The surface this nanobody covers has a strand region bearing arginine, tyrosine, proline and other nonpolar side chains, next to a helix that begins with an aspartate and an arginine. It belongs to small ribosomal subunit protein bS16 from Marinomonas sp. Every structure and binding outcome here is computed, and none comes from a measurement.

Target sequence: MVTIRLSRGGSKKRPFYHLNVADSRRARDGRYIERLGFFNPVARGQEERLRIDLDRVNHWVSQGAQLSDRAAQLVKDASKNA

Starting nanobody: QVQLQESGGGLVQAGGSLRLSCAASGRTDSIAAMGWYRQAPGKEREFVATIFIGGLTDYADSVKGRFTISRDNAKNTVYLQMNSLKPEDTAVYYCAASDDADAIQYPDPIKYMQYWGQGTQVTVSS

Backbone model:
Amino acid sequence: MVTIRLSRGGSKKRPFYHLNVADSRRARDGRYIERLGFFNPVARGQEERLRIDLDRVNHWVSQGAQLSDRAAQLVKDASKNA
Amino acid sequence: QVQLQESGGGLVQAGGSLRLSCAASGRTDSIAAMGWYRQAPGKEREFVATIFIGGLTDYADSVKGRFTISRDNAKNTVYLQMNSLKPEDTAVYYCAASDDADAIQYPDPIKYMQYWGQGTQVTVSS
């Protein structure tokens, strides 16, 4: 099953999240098929808080990929800010 | 390990306000999410609010606009400000926390909540 979900990066005080396409059978150890963007919840100044390649999201969803609940919220947010 | 201690519960009239506190101690630097759940007599435990690292928050629809979750990172304490309280808000309120970064996938990450407080009673009289 292919999913679109967040994986954690950054540091404990400065968390950073990647939005990835992953195969749930191979999602262990942080492996992913494609990186679709990022979410920086602690963005400051000119740092970009949210960037998602919406065309690639739409492609994977059309192929049957499932969005996690948070990924779906972030995709909606990115559509508003586009 | 993480220990959670709630405080601030009590009796309040309908329309009133309360602020709950949840102090975390132990290995608090690993906490990815903290939240509040509640359980009324004869009902299942219900999601109220979650706050994640970086300040992202989510609320149950029944409390949106009335409740606010916040975090004081310096004190490792999470607060639930409850305004415009209704008798149906009467419940035991539980603080919960997760050290699993995957919890952020879910606005209600209950299946990832590993640490729970003892609960604090909130009673809203009509």

Numbering runs sequentially along each chain, without an antibody scheme. Each mutant is made from the best design so far, the template, and compared with it.

Is the D58H, I104Q mutant a gain or a loss for binding, in your view? Seemingly a large loss, as predicted. In the template, binder Asp58 in CDR2 forms a salt bridge with target Arg70, while binder Ile104 in CDR3 rests against target Tyr17 and makes a backbone hydrogen bond to Arg70. The mutant cannot be placed reliably. Either the lost charge or a polar amide beside the aromatic ring could be responsible.

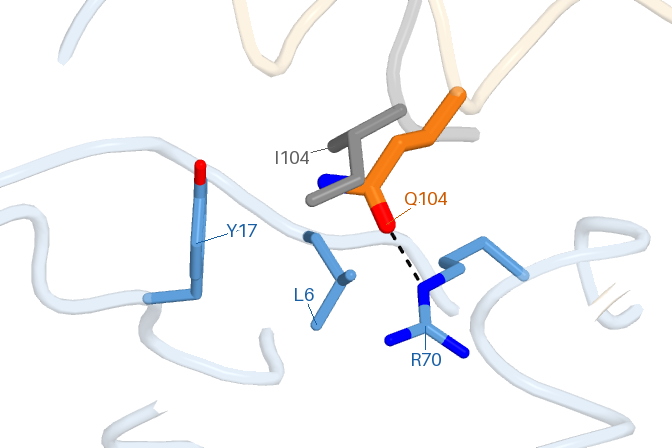
I104Q near target Leu6, Tyr17 and Arg70, with the old side chain gray, the new one orange and target residues blue. These views use one predicted model apiece and draw its polar contacts as dashes; only those that persist from model to model count as bonds in the text.

Is the D102E mutant a stronger binder? Yes, it is predicted to be stronger, and it becomes the template. Both acids at this CDR3 position pair with Arg5 on a target strand. Glutamate's extra methylene may let the charges meet more comfortably, although binder Ala101 gives up its contact with target Arg8.

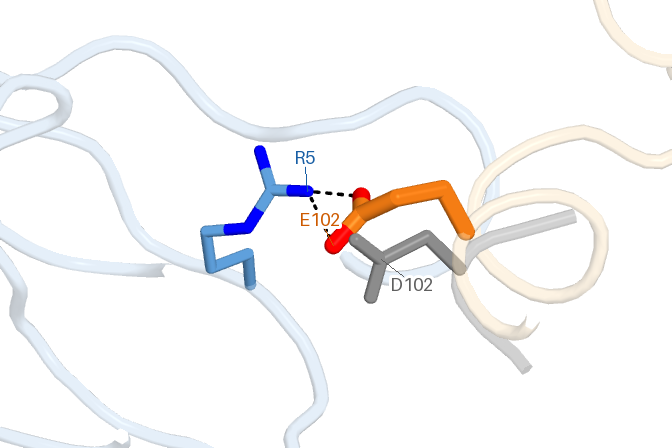
D102E beside target Arg5.

Are I104T and P107Y together harmful or helpful to the complex? Very harmful, in the prediction. Binder Ile104 lies against target Leu6 and Tyr17, and binder Pro107 against target Asp69; with both replaced, no convincing arrangement emerges. Threonine offers less nonpolar surface, and tyrosine trades proline's rigidity for bulk, but we cannot separate their effects.

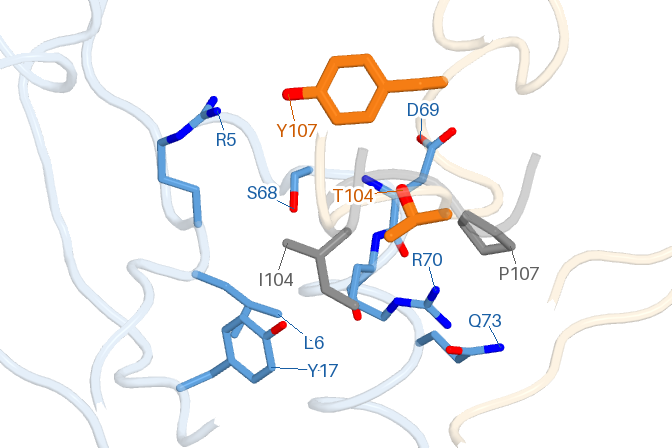
I104T and P107Y, laid onto the template's pose, with target Arg5, Leu6, Tyr17, Asp69 and Arg70.

Does F52L compromise recognition of the target? Yes, predicted recognition is badly compromised. Binder Phe52 in CDR2 only grazes target Arg70, yet the leucine mutant has no dependable binding position. So faint a contact does not explain the result; perhaps this side chain helps shape the binder's loops.

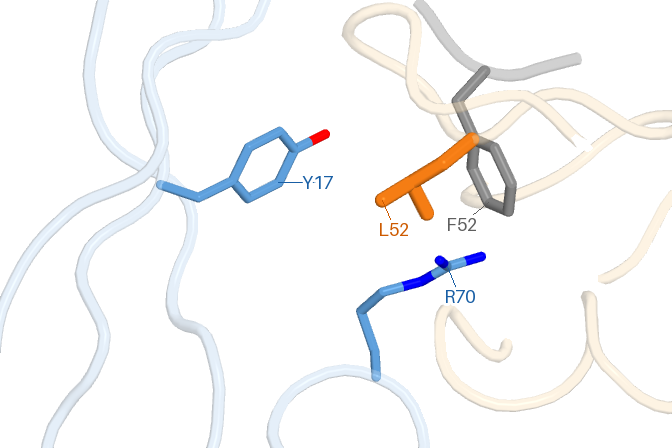
F52L with target Tyr17 and Arg70.

How does D29P with L56Y look for binding? Poor; modelled binding deteriorates. Binder Asp29 in CDR1 has no lasting contact in this template, while binder Leu56 in CDR2 meets target Phe39. The mutant's placement is uncertain. Tyrosine may crowd that nonpolar contact, or proline may distort CDR1.

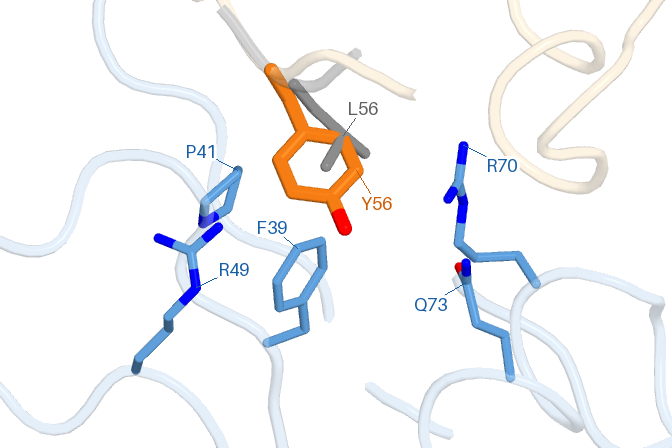
L56Y among target Phe39, Pro41, Arg49, Arg70 and Gln73.

What would you say I104E does to the interaction? It is predicted to loosen it greatly. Isoleucine's packing against target Leu6 and Tyr17 gives way to a complex with no settled geometry. This substitution comes alone, so position 104 itself matters. Even with target arginines nearby, a carboxylate is probably costly to bury on this patch.

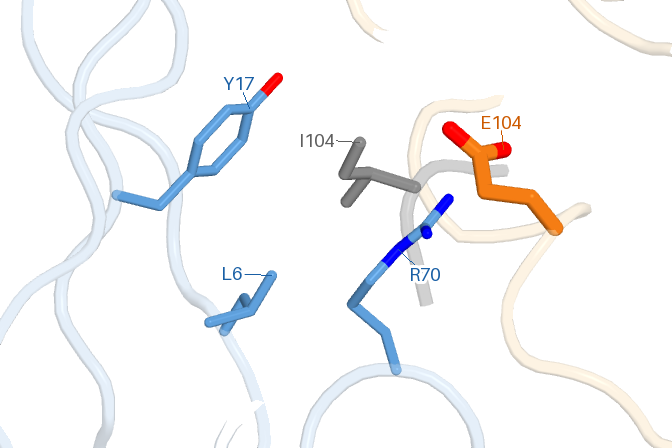
I104E, laid onto the template's pose, with target Leu6, Tyr17 and Arg70.

Would you call E102Q a gain or a loss for binding? A loss, by the computation. The salt bridge from binder Glu102 to target Arg5 becomes a hydrogen bond. Glutamine has nearly the same size and keeps the same partner, which suggests that the negative charge contributes as well as the reach.

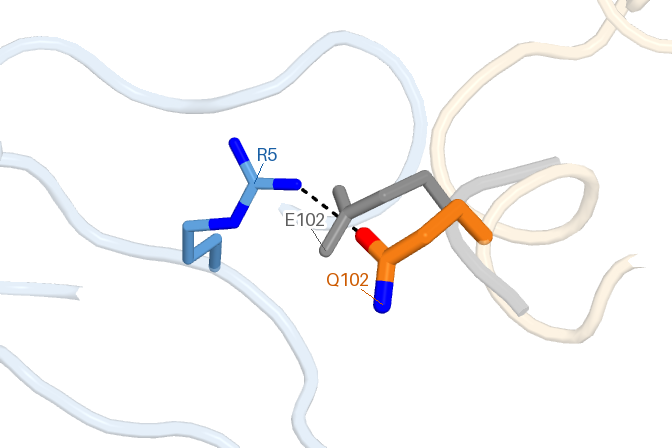
E102Q beside target Arg5.

Is the I53Q, Y106H mutant a stronger binder? No, it is expected to be much weaker. In the template, Ile53 in CDR2 sits against target Pro15, and Tyr106 in CDR3 against target Asp69. The mutant yields no trustworthy pose. Glutamine may suit the nonpolar proline ring poorly, or histidine may fail to fill the tyrosine's space.

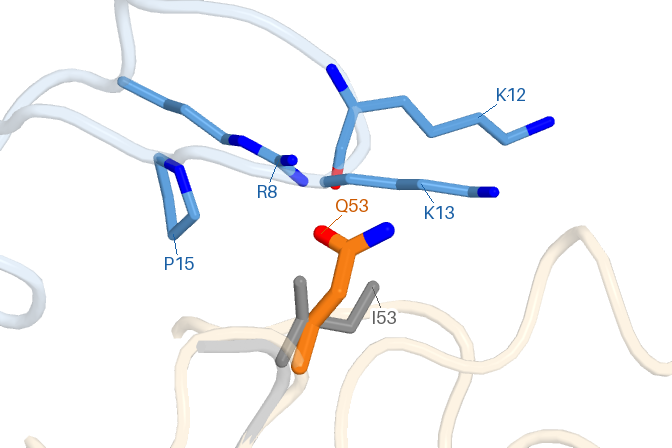
I53Q, laid onto the template's pose, with target Arg8, Lys12, Lys13 and Pro15.

Do F52G and G54E harm or help the complex? They harm the modelled complex severely. Both CDR2 residues touch lightly beforehand, Phe52 at target Arg70 and Gly54 at target Pro15, Pro41 and Val42, and afterward the binder has no clear seat. Removing a ring could leave a cavity, and replacing glycine could strain the loop; this pair alone cannot tell us which matters.

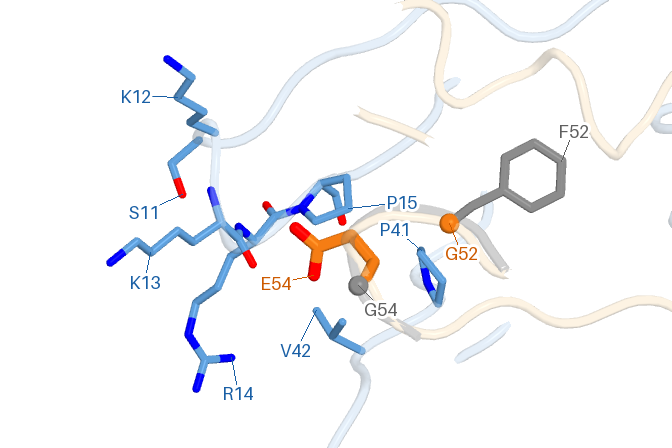
F52G and G54E, laid onto the template's pose, near target Ser11 through Pro15, Pro41 and Val42.

Does G54E with P107H compromise recognition? No, predicted recognition improves, and both substitutions enter the template. Where glycine hardly reaches the target, binder Glu54 lies against Pro15, Tyr17 and Pro41 and hydrogen bonds to Tyr17. Binder His107 keeps proline's contact with target Asp69 and adds a backbone hydrogen bond, plausibly because it has the amide hydrogen that proline lacks. Binder Gln105 also gains a backbone bond with Asp69, while binder Tyr106 stops packing there. Neither substitution can claim the credit alone, but since Glu54 is acceptable here, F52G becomes the likelier cause of the previous loss.

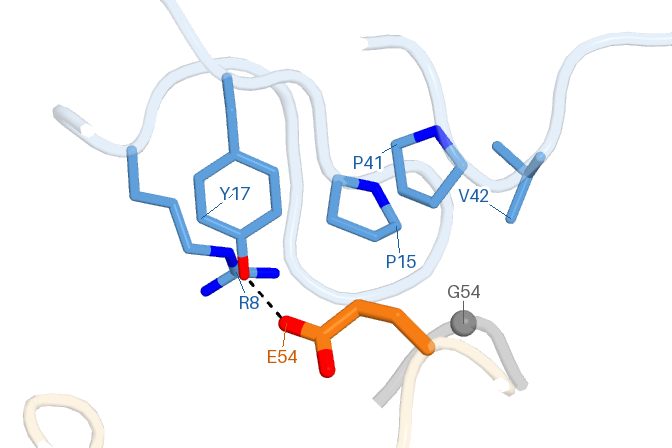
G54E with target Arg8, Pro15, Tyr17, Pro41 and Val42.

How do F52E and E54F look for binding? Very poor; computed binding falls sharply. The template has Phe52 brushing target Arg70 and Glu54 bonded to target Tyr17, whereas the mutant finds no reliable fit. Phenylalanine cannot supply that hydrogen bond and may be too bulky, and a charge at binder position 52 may unsettle the loop.

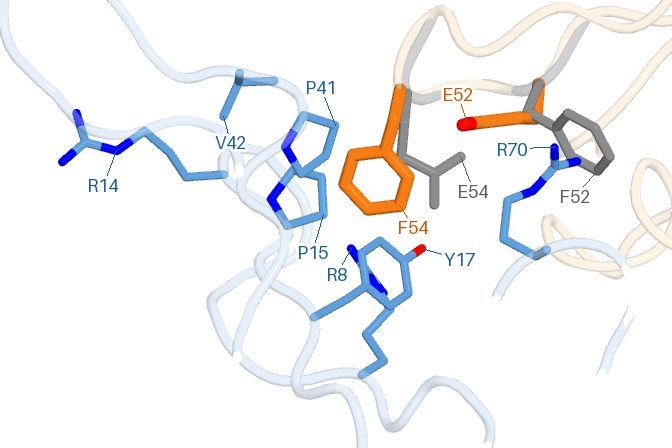
F52E and E54F, laid onto the template's pose, with target Pro15, Tyr17, Pro41 and Arg70.

What do F52D and D58W do to the interaction? They loosen it markedly in the prediction, leaving the pose unresolved. Tryptophan cannot keep binder Asp58's salt bridge to target Arg70, and an acid in place of binder Phe52, at the edge of that same arginine, apparently does not make up for it. Either substitution could be damaging.

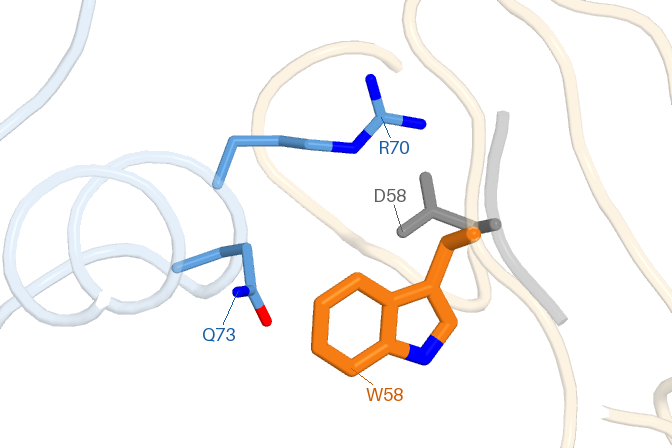
D58W with target Arg70 and Gln73.

Is E54I with D108N a gain or a loss, would you say? Seemingly neither; predicted binding is a wash, and the template stays. Binder Ile54 loses the hydrogen bond but still covers target Pro15, Tyr17 and Pro41. In CDR3, Asp108 only skims target Asp69, and Asn108 has no steady partner. Packing may therefore matter more than charge at position 54, unless the two substitutions offset each other.

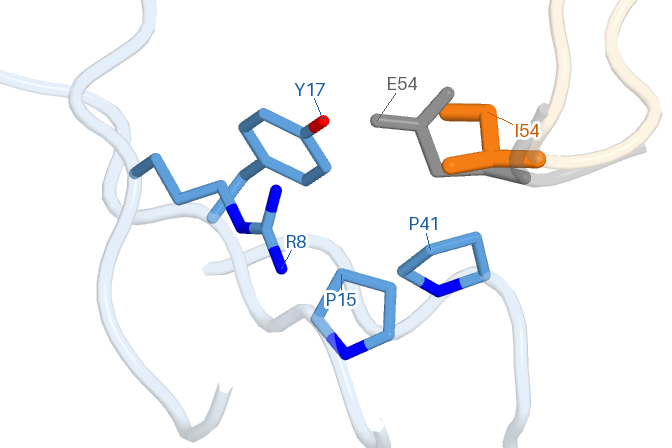
E54I with target Arg8, Pro15, Tyr17 and Pro41.

Is the F52I, D58T mutant a stronger binder? Yes, stronger as modelled, and it becomes the template. Binder Ile52 settles against target Tyr17, in place of phenylalanine's glancing contact with Arg70, and binder Thr58 holds Arg70 by a hydrogen bond instead of a salt bridge. The pose shifts: binder Ile53 gains target Tyr17 and Pro41 as binder Glu54 releases them, and binder Leu56 reaches target Leu74. Broader nonpolar packing may outweigh the lost charge pair, though the gain belongs to the two substitutions jointly. Since leucine fares badly at position 52, hydrophobicity alone seems insufficient there.

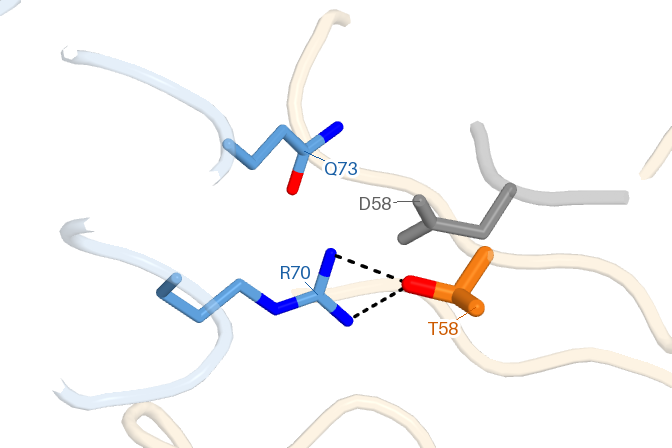
D58T with target Arg70 and Gln73.

Is T50I with T58L harmful or helpful to the complex? Predicted to be very harmful. Both CDR2 threonines lie near target Arg70, Thr50 just within reach and Thr58 hydrogen bonded to it. The mutant has no well-defined placement. Two larger, purely nonpolar side chains probably make poor neighbors for the arginine's charged tip.

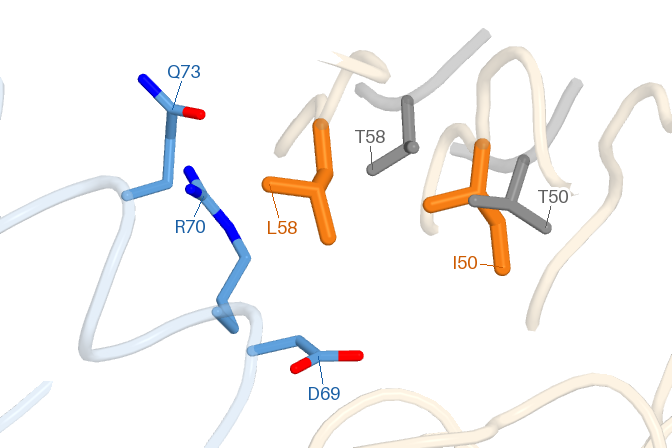
T50I and T58L with target Asp69, Arg70 and Gln73.

Do Q105L and H107G compromise recognition? Yes, computed recognition suffers greatly, and no credible pose remains. In the template, Gln105 nestles against target Arg5 and Ser68, hydrogen bonds to Ser68 and the Leu6 backbone, and pairs its own backbone with those of Asp69 and Arg70. Binder His107 also holds Asp69. Leucine cannot make side-chain hydrogen bonds and glycine may slacken CDR3, so both could contribute.

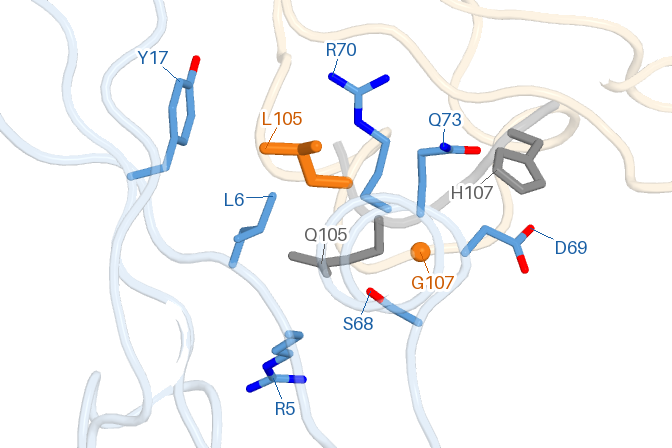
Q105L and H107G with target Arg5, Leu6, Ser68, Asp69 and Arg70.

How does I52W with I53A look for binding? Unremarkable, with predicted binding about unchanged, so we keep the template. Trp52 exchanges isoleucine's packing on target Tyr17 for a light touch on Arg70, and Ala53 lets go of target Pro15, Tyr17 and Pro41. As the pose shifts, binder Leu56, Thr57 and Thr58 lose their contacts with target Leu74, Gln73 and Arg70, respectively. Binder Glu54, however, picks up Pro15, Pro41 and a hydrogen bond to Tyr17, which may compensate.

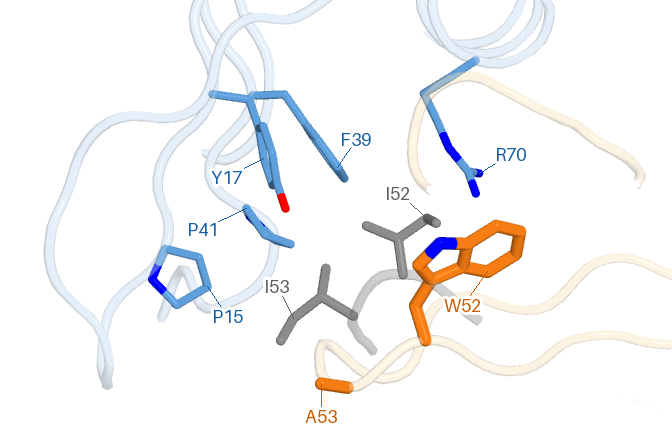
I52W and I53A with target Pro15, Tyr17, Phe39, Pro41 and Arg70.

Can you say what Y106G does to the interaction? It loosens the predicted interaction drastically, and the binder's position becomes doubtful. Binder Tyr106 engages target Arg70 through a backbone hydrogen bond, which glycine could in principle keep, so the contacts do not explain the loss. The tyrosine may hold CDR3 in a shape that flexible glycine cannot maintain.

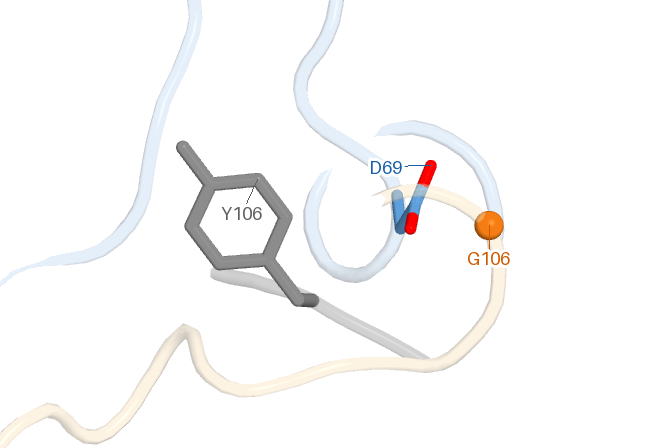
Y106G, laid onto the template's pose, beside target Asp69.

The best design overall is the template carrying F52I, G54E, D58T, D102E and P107H. Its predicted binding is far better than the starting nanobody's, and its interface is modelled with moderate confidence.

Final nanobody: QVQLQESGGGLVQAGGSLRLSCAASGRTDSIAAMGWYRQAPGKEREFVATIIIEGLTTYADSVKGRFTISRDNAKNTVYLQMNSLKPEDTAVYYCAASDDAEAIQYHDPIKYMQYWGQGTQVTVSS

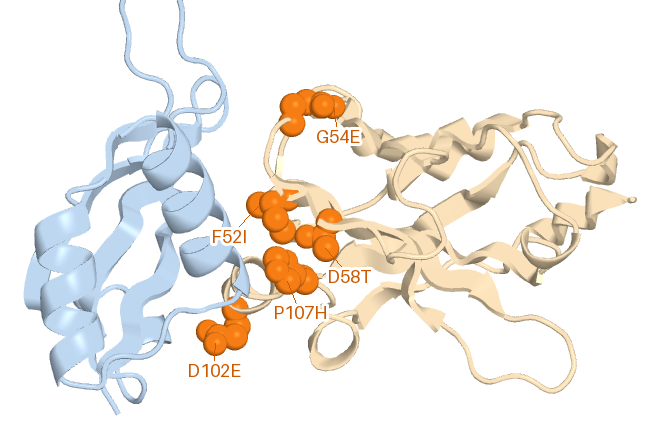
The whole final complex, with the target pale blue, the binder pale orange and the side chains that differ from the start as orange spheres.

What, then, does this target want from a binder? In CDR3, the predictions favor glutamate at 102 to pair with target Arg5; in the final design, it and binder Asp100 also form salt bridges with target Arg28. They favor nonpolar isoleucine at 104 against target Leu6 and Tyr17, and a stretch of Gln105, Tyr106 and His107 that hydrogen bonds to target Ser68, Asp69 and Arg70.

In CDR2, they favor nonpolar packing from Ile52, Ile53 and Leu56 across target Pro15, Tyr17, Phe39, Pro41 and Leu74, with a small polar residue at 58 for target Arg70. This loop has some latitude, since position 54 can apparently take over part of the packing.

The predictions argue against a charge at binder position 104, a neutral amide at 102, glycine at 106 and leucine at 52. Less certainly, because the evidence comes from paired substitutions, they also disfavor glycine or acids at 52, bulky residues at 58, neutral polar residues at 104 and a nonpolar replacement for Gln105.